A minibinder against a DUF4390 domain-containing protein

The binder covers a surface of helices and loops on a DUF4390 domain-containing protein from unclassified Porticoccaceae. The patch is largely nonpolar, with a few charged side chains, and the 79-residue binder lays its β-strands across it. All structures and outcomes described here are computed, not measured.

Target sequence: MLMATTVLSVEGHGLASASAKIEVRPNRLVELRVQFDFIELLNHGSKVYPLAVVAALPDEKFALLYKEVIKLFDNELKVMLGTKAVVLNKRYPTAQQMFSLLKGQLVDSQFSNPASKLYTYSDRRFFQVLAFDFKLLTAQESSQLKVTFPKELGDIYITYSKPKSSSLHPGESWQPN

Starting binder: GIKITKISENMLLLEFEVSKTEKTEKRKVPVIIEEKDGKLEVDILVMYKNGDKLSYKSYSFVVPKNLELAFEKIKKIVN

Folding the sequences together gives this model.
């Protein structure tokens, strides 16, 4: 094994890394879901806002922090088809919706596992998802798809799926490839 | 009891052991006390179970810069 490969494995985020699912639907709709460590992203390495602090904030202070997360995605998540930038339909929860979800997850974890730590800056149980979609003009455009993610997300695991469709005449057989 | 963690120069995190009237339950109750402009801003998240329903309630208040006063009000809210 290469020593550089071993070093990268040690530096990697492993299962705590962000992930994205890109799904091309039969109707040329492309769905993009980005799952990430919400508390870690809020902190950008500053460690000011552990889970307990975020959860106890007044609504208006949480909204300000959430706005910065949204701004990061608005500015740094980019989708291209060839040389053309794609306009994304963004399916963001409101600050109130996101905050309620976070607090609900915290309450559930506290009662299901009382030993869980409130003073933490990263916890997979509080990963959140932001969703986007857009439409292709033709199915062939998917081959020119390029997605650039905010670098603050760190390593990102990508799952890409695209259905394959065909028509069969009587007597023909189908195979998955 | 009370677990105190310093988050920053002007912010403390308190974790309370909470007792209910007829039962003692050990629950963490995040309490943030932040010194700002010569006053203490206090934020509290109380998490509880009501039957099979899980819920929470948030409290916020401001007191003069006097930790004993802040703790007195916190205790009334979390107990």
């Amino acid at each position: 094994m290469l020593m550089a490969t071993t070093v990268l494995s040690v530096e990697g985020h492993g299962l705590a890394s962000a992930s994205a699912k890109i799904e091309v639907r039969p109707n040329r709709l492309v769905e993009l879901r980005v799952q990430f460590d919400f508390i870690e992203l809020l902190n950008h390495g500053s460690k000011v806002y552990p889970l307990a602090v975020v959860a106890a904030l007044p609504d208006e202070k949480f909204a300000l922090l959430y706005k910065e997360v949204i701004k990061l995605f608005d500015n740094e998540l980019k989708v291209m088809l060839g040389t053309k930038a794609v306009v994304l339909n963004k399916r963001y929860p409101t600050a109130q919706q996101m905050f309620s979800l976070l607090k609900g997850q915290l309450v559930d974890s506290q009662f299901s596992n009382p030993a869980s730590k409130l003073y933490t800056y990263s916890d997979r149980r509080f990963f959140q998802v932001l969703a986007f979609d857009f439409k292709l003009l033709t199915a062939q455009e998917s081959s020119q798809l390029k997605v650039t993610f905010p670098k603050e997300l760190g390593d990102i695991y990508i799952t890409y799926s695209k259905p394959k469709s065909s028509s069969l005449h009587p007597g023909e057989s189908w195979q998955p490839n | 009891g009370i677990k105190i963690t310093k988050i920053s120069e002007n912010m403390l995190l308190l974790e309370f052991e909470v007792s209910k009237t007829e039962k003692t339950e050990k629950r963490k109750v995040p309490v943030i006390i932040e010194e700002k402009d010569g006053k203490l801003e206090v934020d509290i998240l109380v998490m509880y179970k009501n039957g099979d329903k899980l819920s929470y309630k948030s409290y916020s208040f401001v007191v003069p810069k006097n930790l004993e006063l802040a703790f007195e009000k916190i205790k009334k809210i979390v107990n």

At the start, binder strands 1 to 3 meet target P50, A52, V53, L118 and Y119. Strands 4 and 5 reach target A55, A56, P58 and the helix bearing K103, V107 and F111. Substitutions always refer to the binder. Each variant is made from the reference, the best design so far, and compared with it.

1. T5I/K28A/D43N alters a threonine lying on target Y119, a lysine that touches target L118 and hydrogen-bonds to the S116 backbone, and an aspartate against target P58. The set is predicted to be tolerated, ranking about level, and the reference stays. All three positions keep their packing partners, although the hydrogen bond goes, which suggests that it is dispensable.

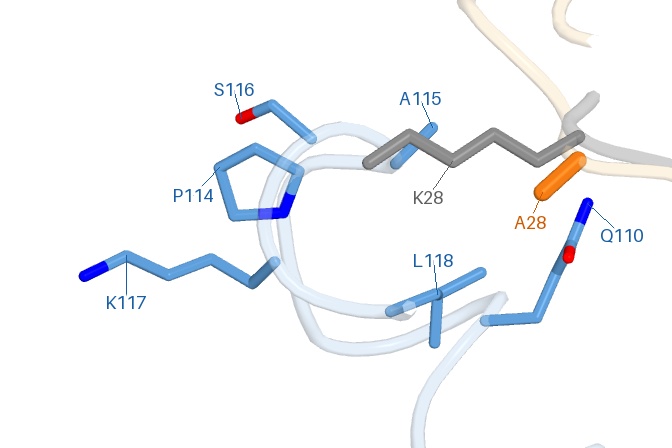
Binder K28A near target S116 and L118, with the old side chain gray, the new one orange and target residues blue. Here and below, any dashes link polar atoms that lie close in one sampled model; the text counts only contacts that most of the models share.

2. In R27Y/Y48W/Y56M, the original arginine rests on target F111, Y48 grazes target V107 and F111, and Y56 lies against target K103 and V107. Predicted affinity falls sharply. No reliable binding arrangement emerges, so the cause is uncertain, but methionine may be a poor substitute for a flat ring on this helix.

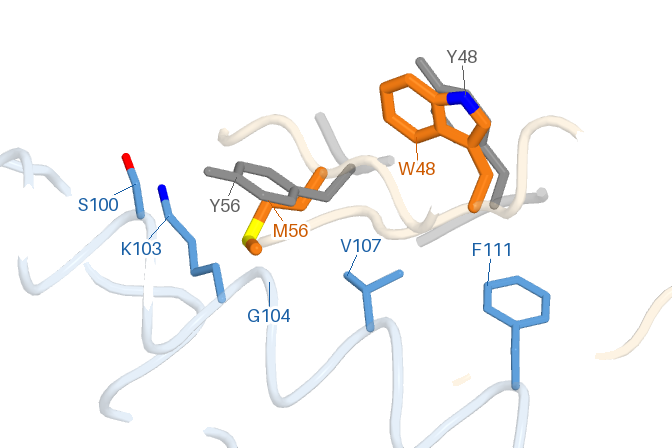
Y56M and Y48W, overlaid on the earlier pose, near target K103, V107 and F111.

3. I7N/I32L/L45F changes three aliphatic residues: I7 on target P50 and Y119, I32 on target V53 and A56, and L45 on target A55 and A56. The variant ranks far lower and cannot be placed with confidence. A polar amide among nonpolar groups, or altered shapes against the alanines, could be responsible.

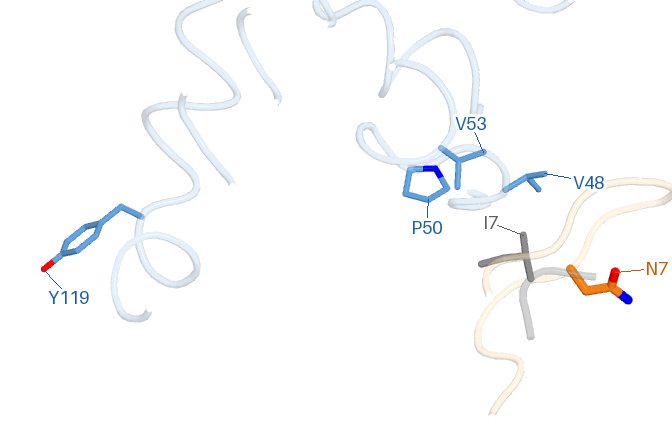
I7N with target V48, P50, V53 and Y119.

4. R27M/E41Q/L45Y replaces the arginine on target F111, a glutamate paired with target K61, and the leucine over target A55 and A56. The calculation strongly disfavors it and finds no dependable pose. Glutamine cannot form the salt bridge, and tyrosine may be too large to sit so near the target's backbone.

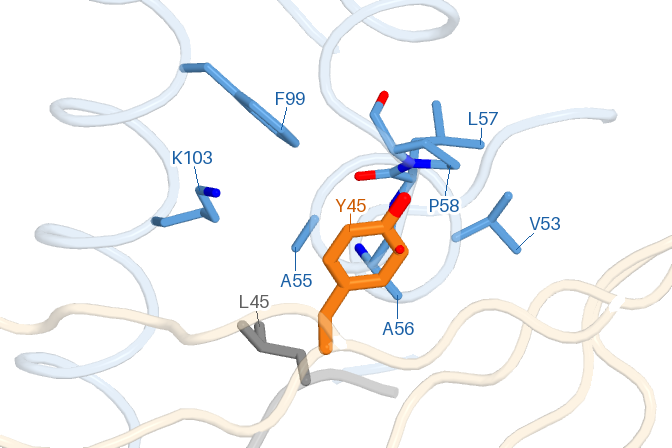
L45Y, overlaid on the earlier pose, near target A55, A56 and K103.

5. E41R/L45F again changes the partner of target K61 and the leucine on the two target alanines. This is a much poorer predicted binder, with its position unresolved. Arginine may repel the lysine. Every variant with a ring at binder position 45 also loses its pose, which suggests crowding, though none tests the ring alone.

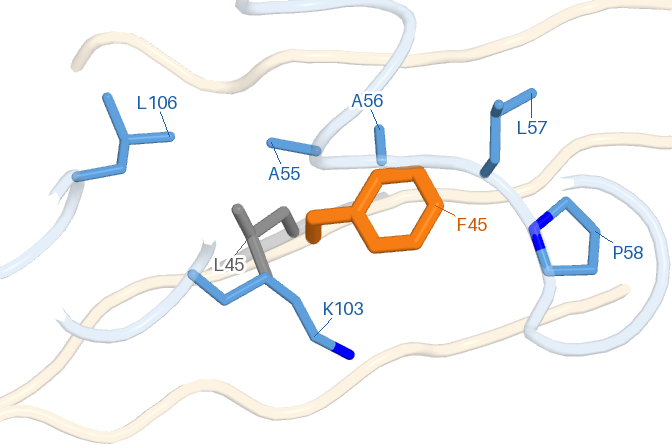
L45F, overlaid on the earlier pose, near target A55, A56 and L106.

6. K28S/Y48E/S60Y replaces the lysine at target S116 and L118, along with residues that only brush the target, Y48 at V107 and F111 and S60 at P58. The combination is predicted to be very damaging, and no credible complex results. Since variant 1 tolerates a short side chain at position 28, the other substitutions are likelier causes.

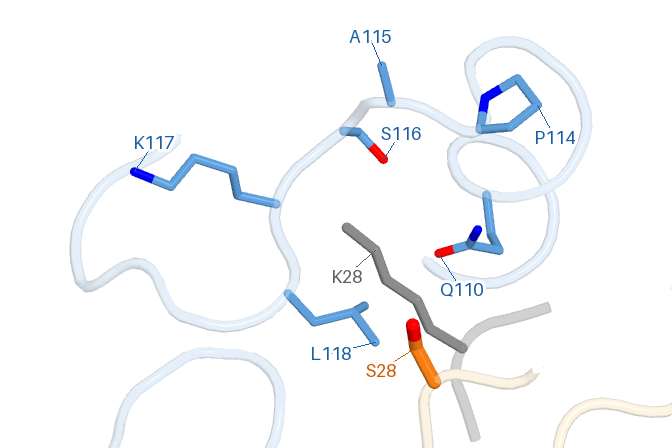
K28S, overlaid on the earlier pose, near target S116 and L118.

7. D43N/L54K/V62T concerns the aspartate on target P58, a leucine against target V107, D108 and F111, and a valine with no lasting target contact. Predicted affinity rises, and this becomes the reference. Binder K54 still packs on V107 and F111 and adds a salt bridge to D108, while N43 stays on P58 and T62 remains uninvolved. Lysine plausibly suits this mixed site because its hydrocarbon stem covers nonpolar groups while its tip meets the acid.

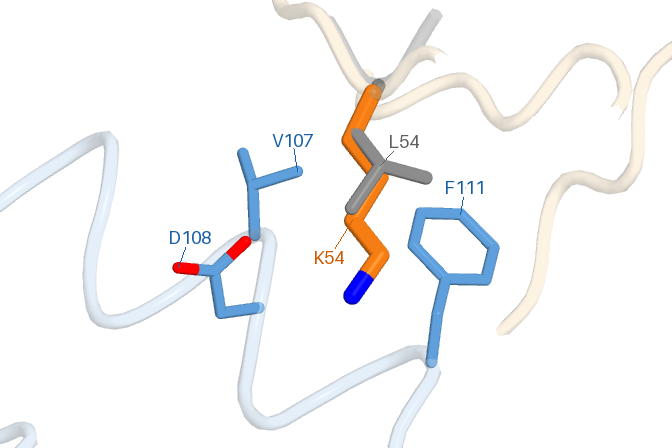
L54K with target V107, D108 and F111.

8. T5I/Y56S/S58G alters a threonine now without steady target contact, the tyrosine on target K103 and V107, and a serine hydrogen-bonded to K103. It ranks lower. Binder S56 scarcely reaches the helix, G58 loses the hydrogen bond, and I5 finds no partner. Reduced coverage around target K103 is the likely cost.

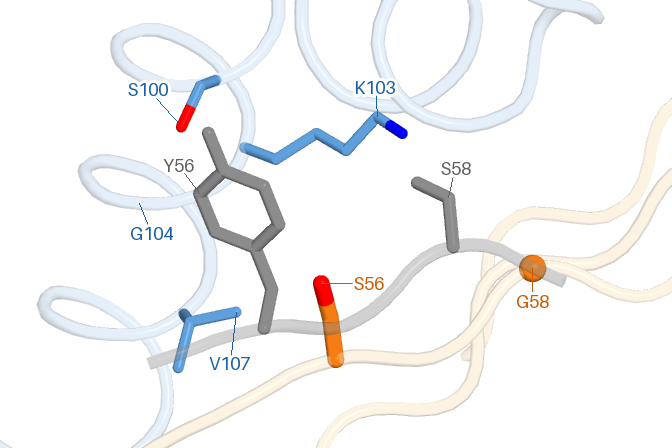
Y56S and S58G near target K103 and V107.

9. T5I/T24S changes two threonines, neither in steady contact with the target. The calculation disfavors the pair. The new residues also make no lasting contact, and although binder P30 leaves target A52, the contacts offer no clear explanation.

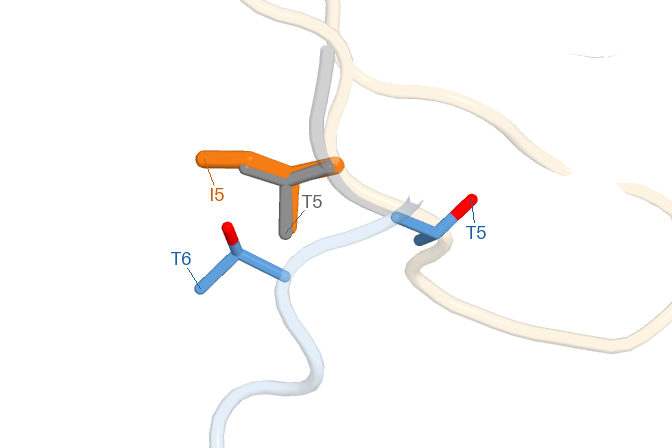
Binder T5I, with the old binder overlaid on the new pose, and the target's own T5 and T6.

10. I7M/N43S/Y56G replaces the isoleucine now on target P50 and V53, the asparagine on target P58, and the tyrosine on target K103 and V107. Predicted affinity falls steeply. The binder shifts, with its M7 moving to target L118 and Y119, S43 staying on P58, and G56 hardly touching the helix. Removing the ring may take away a support that holds the sheet in position.

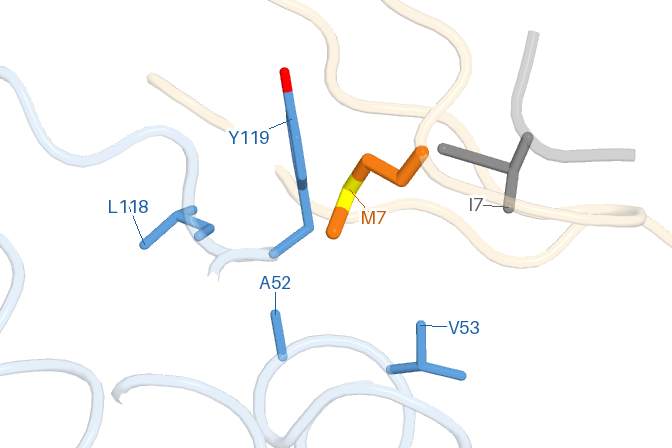
I7M, with the old binder overlaid on the new pose, near target V53, L118 and Y119.

11. I2V/E15L changes an isoleucine with no steady target contact and a glutamate that just reaches target A52. The pair is predicted to be advantageous and is carried forward as the reference. Binder L15 packs on target L118, binder T5 and L13 now meet target Y119, and binder M11 meets target Y49. Since V2 makes no lasting contact, the likelier source of the gain is the exchange of a charge for a nonpolar group beside the target's leucine.

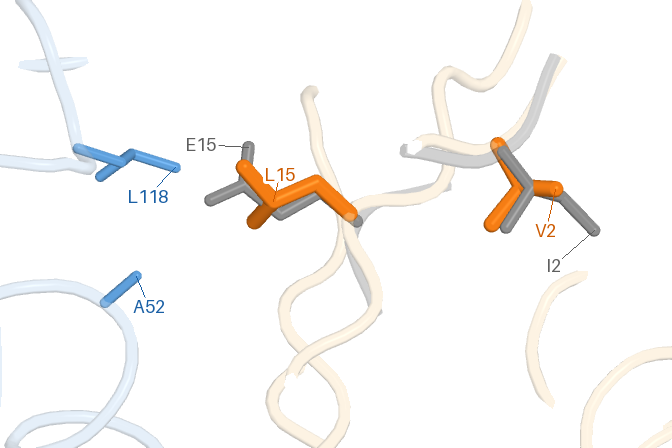
E15L and I2V, with target A52 and L118.

12. In K3R/T5I, the original lysine has no steady partner and the threonine rests on target Y119. The variant ranks far lower. Both new residues pack on Y119, and R3 also hydrogen-bonds to it, but binder L13 leaves that ring, M11 leaves target Y49, and R27 loses a hydrogen bond to the target Q110 backbone. The new contacts may come at the expense of more useful ones.

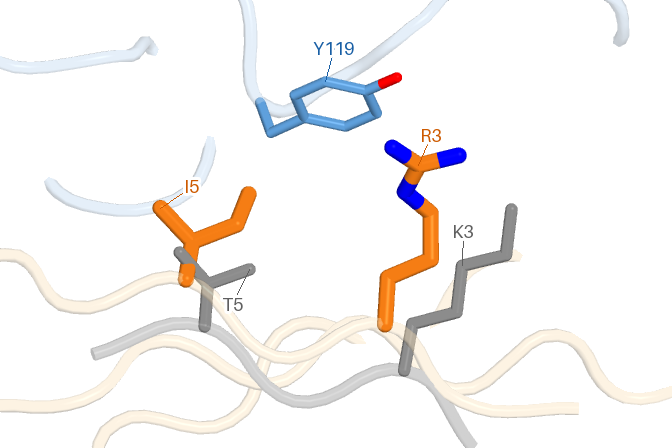
T5I and K3R with target Y119.

13. E25H/N43H replaces a glutamate lying on target F111 and the asparagine on target P58. A much poorer predicted binder results. Binder H43 keeps the proline contact, but H25 leaves F111 and only skims target P114. Binder contacts with target Y49 and Y119 also thin out, so the rings may disturb how the whole sheet sits.

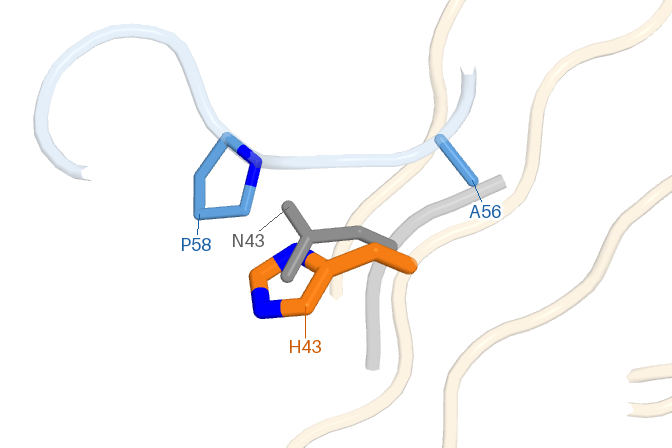
N43H with target A56 and P58.

14. E34R/N43V/Y56F alters a glutamate paired with target K61, the asparagine on target P58, and the tyrosine on target K103 and V107. The set is strongly disfavored and yields no trustworthy pose. As in variant 5, a positive charge replaces a partner of K61, making repulsion plausible. The effects of losing the amide and the hydroxyl cannot be separated from it.

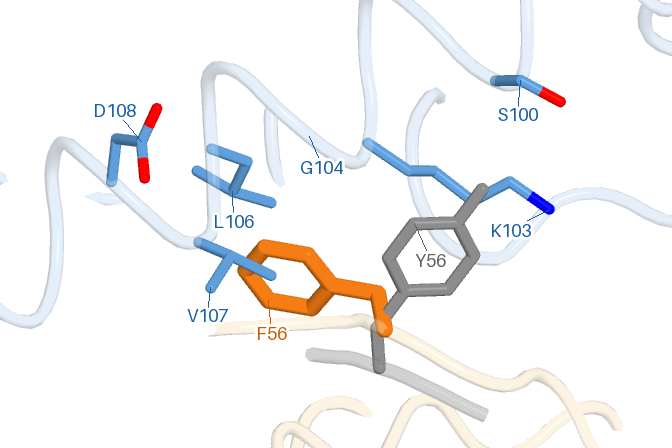
Y56F, overlaid on the earlier pose, near target K103, G104 and V107.

15. T5I/I33Y/Y56S changes the threonine on target Y119, an isoleucine without steady target contact, and the tyrosine on target K103 and V107. Predicted affinity falls. Binder I5 stays on Y119 and Y33 gains no partner, while S56 barely reaches the helix. As in variant 8, serine seems too short to do the ring's work.

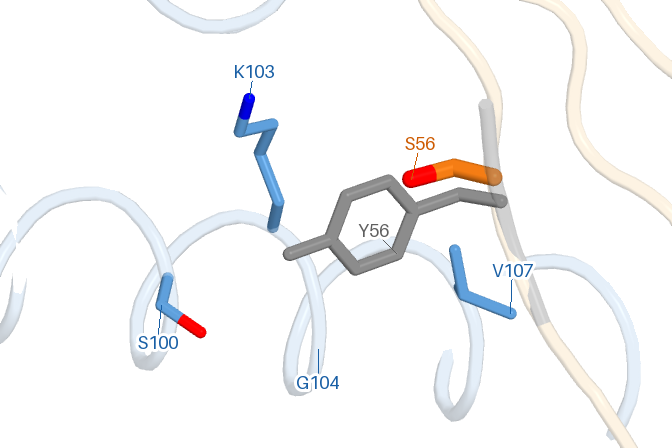
Y56S near target K103 and V107.

16. K3E/L15Q/N43S replaces a lysine with no lasting partner, the leucine on target L118, and the asparagine on target P58. It is predicted to be severely damaging. Binder S43 keeps P58 and adds a hydrogen bond to the target A56 backbone, but Q15 leaves L118, and contacts with target Y49, P50 and Y119 recede. Read with variant 11, this supports a nonpolar residue at position 15.

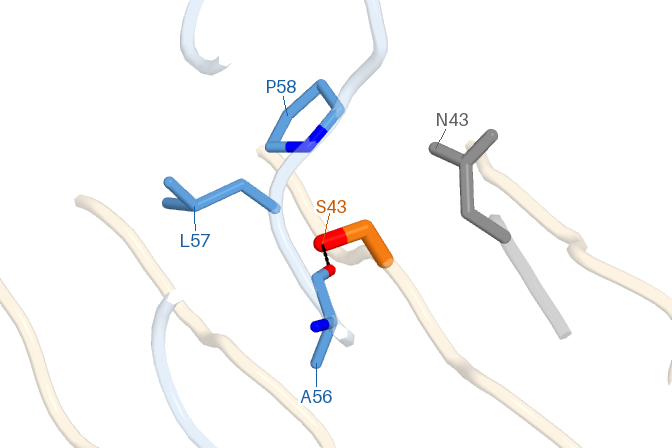
N43S with target A56, L57 and P58.

17. T5I/K28A/K75M changes the threonine on target Y119, the lysine on target L118, and a lysine in the binder's helix with no steady target contact. It ranks higher and becomes the reference. Binder I5 keeps Y119, A28 settles against target Q110, and M75 remains uninvolved. The small alanine may allow a closer fit, but several neighboring contacts are lost. T5I and K28A also appear in the neutral variant 1, so context or K75M may matter.

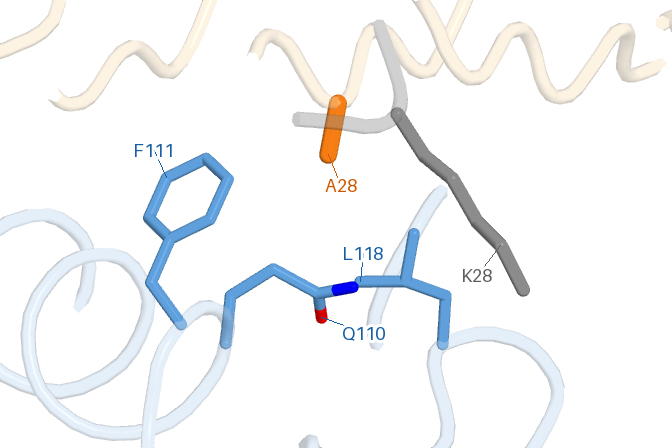
K28A with target Q110, F111 and L118.

18. I5T/A28K/K54L restores three starting residues in place of those now packed on target Y119, Q110 and V107, respectively. Predicted affinity drops sharply. Binder T5 leaves Y119, K28 hydrogen-bonds to Q110 through its backbone, and L54 lies against target D108 and F111, where it cannot complement the acid. Binder contacts with target Y49, P50 and A52 are also lost. The three replaced residues appear useful as a group, though their shares are unknown.

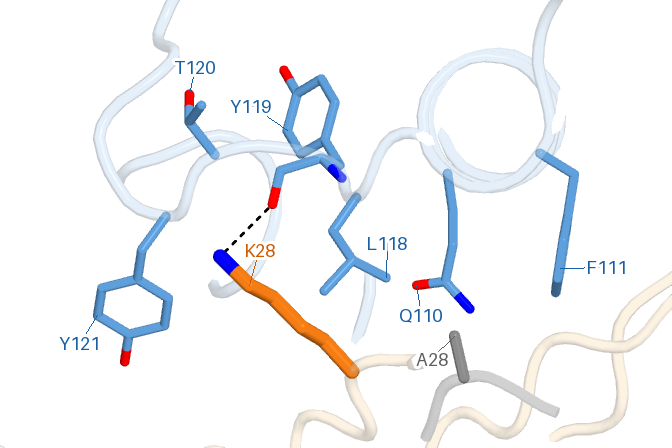
A28K near target Q110, F111 and L118.

The best design is variant 17, which carries I2V/T5I/E15L/K28A/D43N/L54K/V62T/K75M. It is a far better predicted binder than the start, and its interface is modelled with confidence.

Final binder: GVKIIKISENMLLLLFEVSKTEKTEKRAVPVIIEEKDGKLEVNILVMYKNGDKKSYKSYSFTVPKNLELAFEKIMKIVN

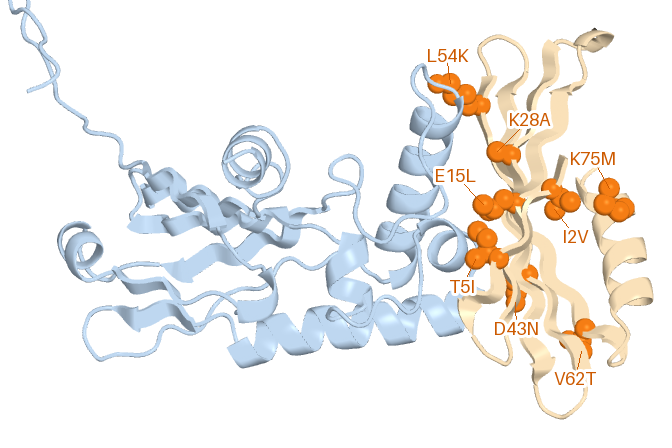
The final complex, with the target pale blue, the binder pale orange and side chains that differ from the start as orange spheres.

Against this target, the predictions favor a broad nonpolar face. Binder I5, I7, M11, L13 and L15 cover target Y49, P50, A52, V53, L118 and Y119. Binder I32 and L45 fit over target A55 and A56, while M47 and Y56 lie along the helix bearing target K103 and V107. Nearby, the favored design has a small residue at position 28 against target Q110, asparagine at 43 against target P58, and lysine stems at 26 and 49 on target F111.

Charge appears useful where the target can answer it. Binder E34 pairs with target K61, and lysine is favored at position 54 near target D108, although the final model shows it only packing on V107.

The predictions argue against rings at binder position 45, small residues at 56, polar residues at 7 and 15, and positive charges at 34 and 41. Serine, histidine and valine at 43 likewise appear only in poorer variants. Each of these lessons rests on combined substitutions, and an added hydrogen bond does not rescue the variants that give up nonpolar packing.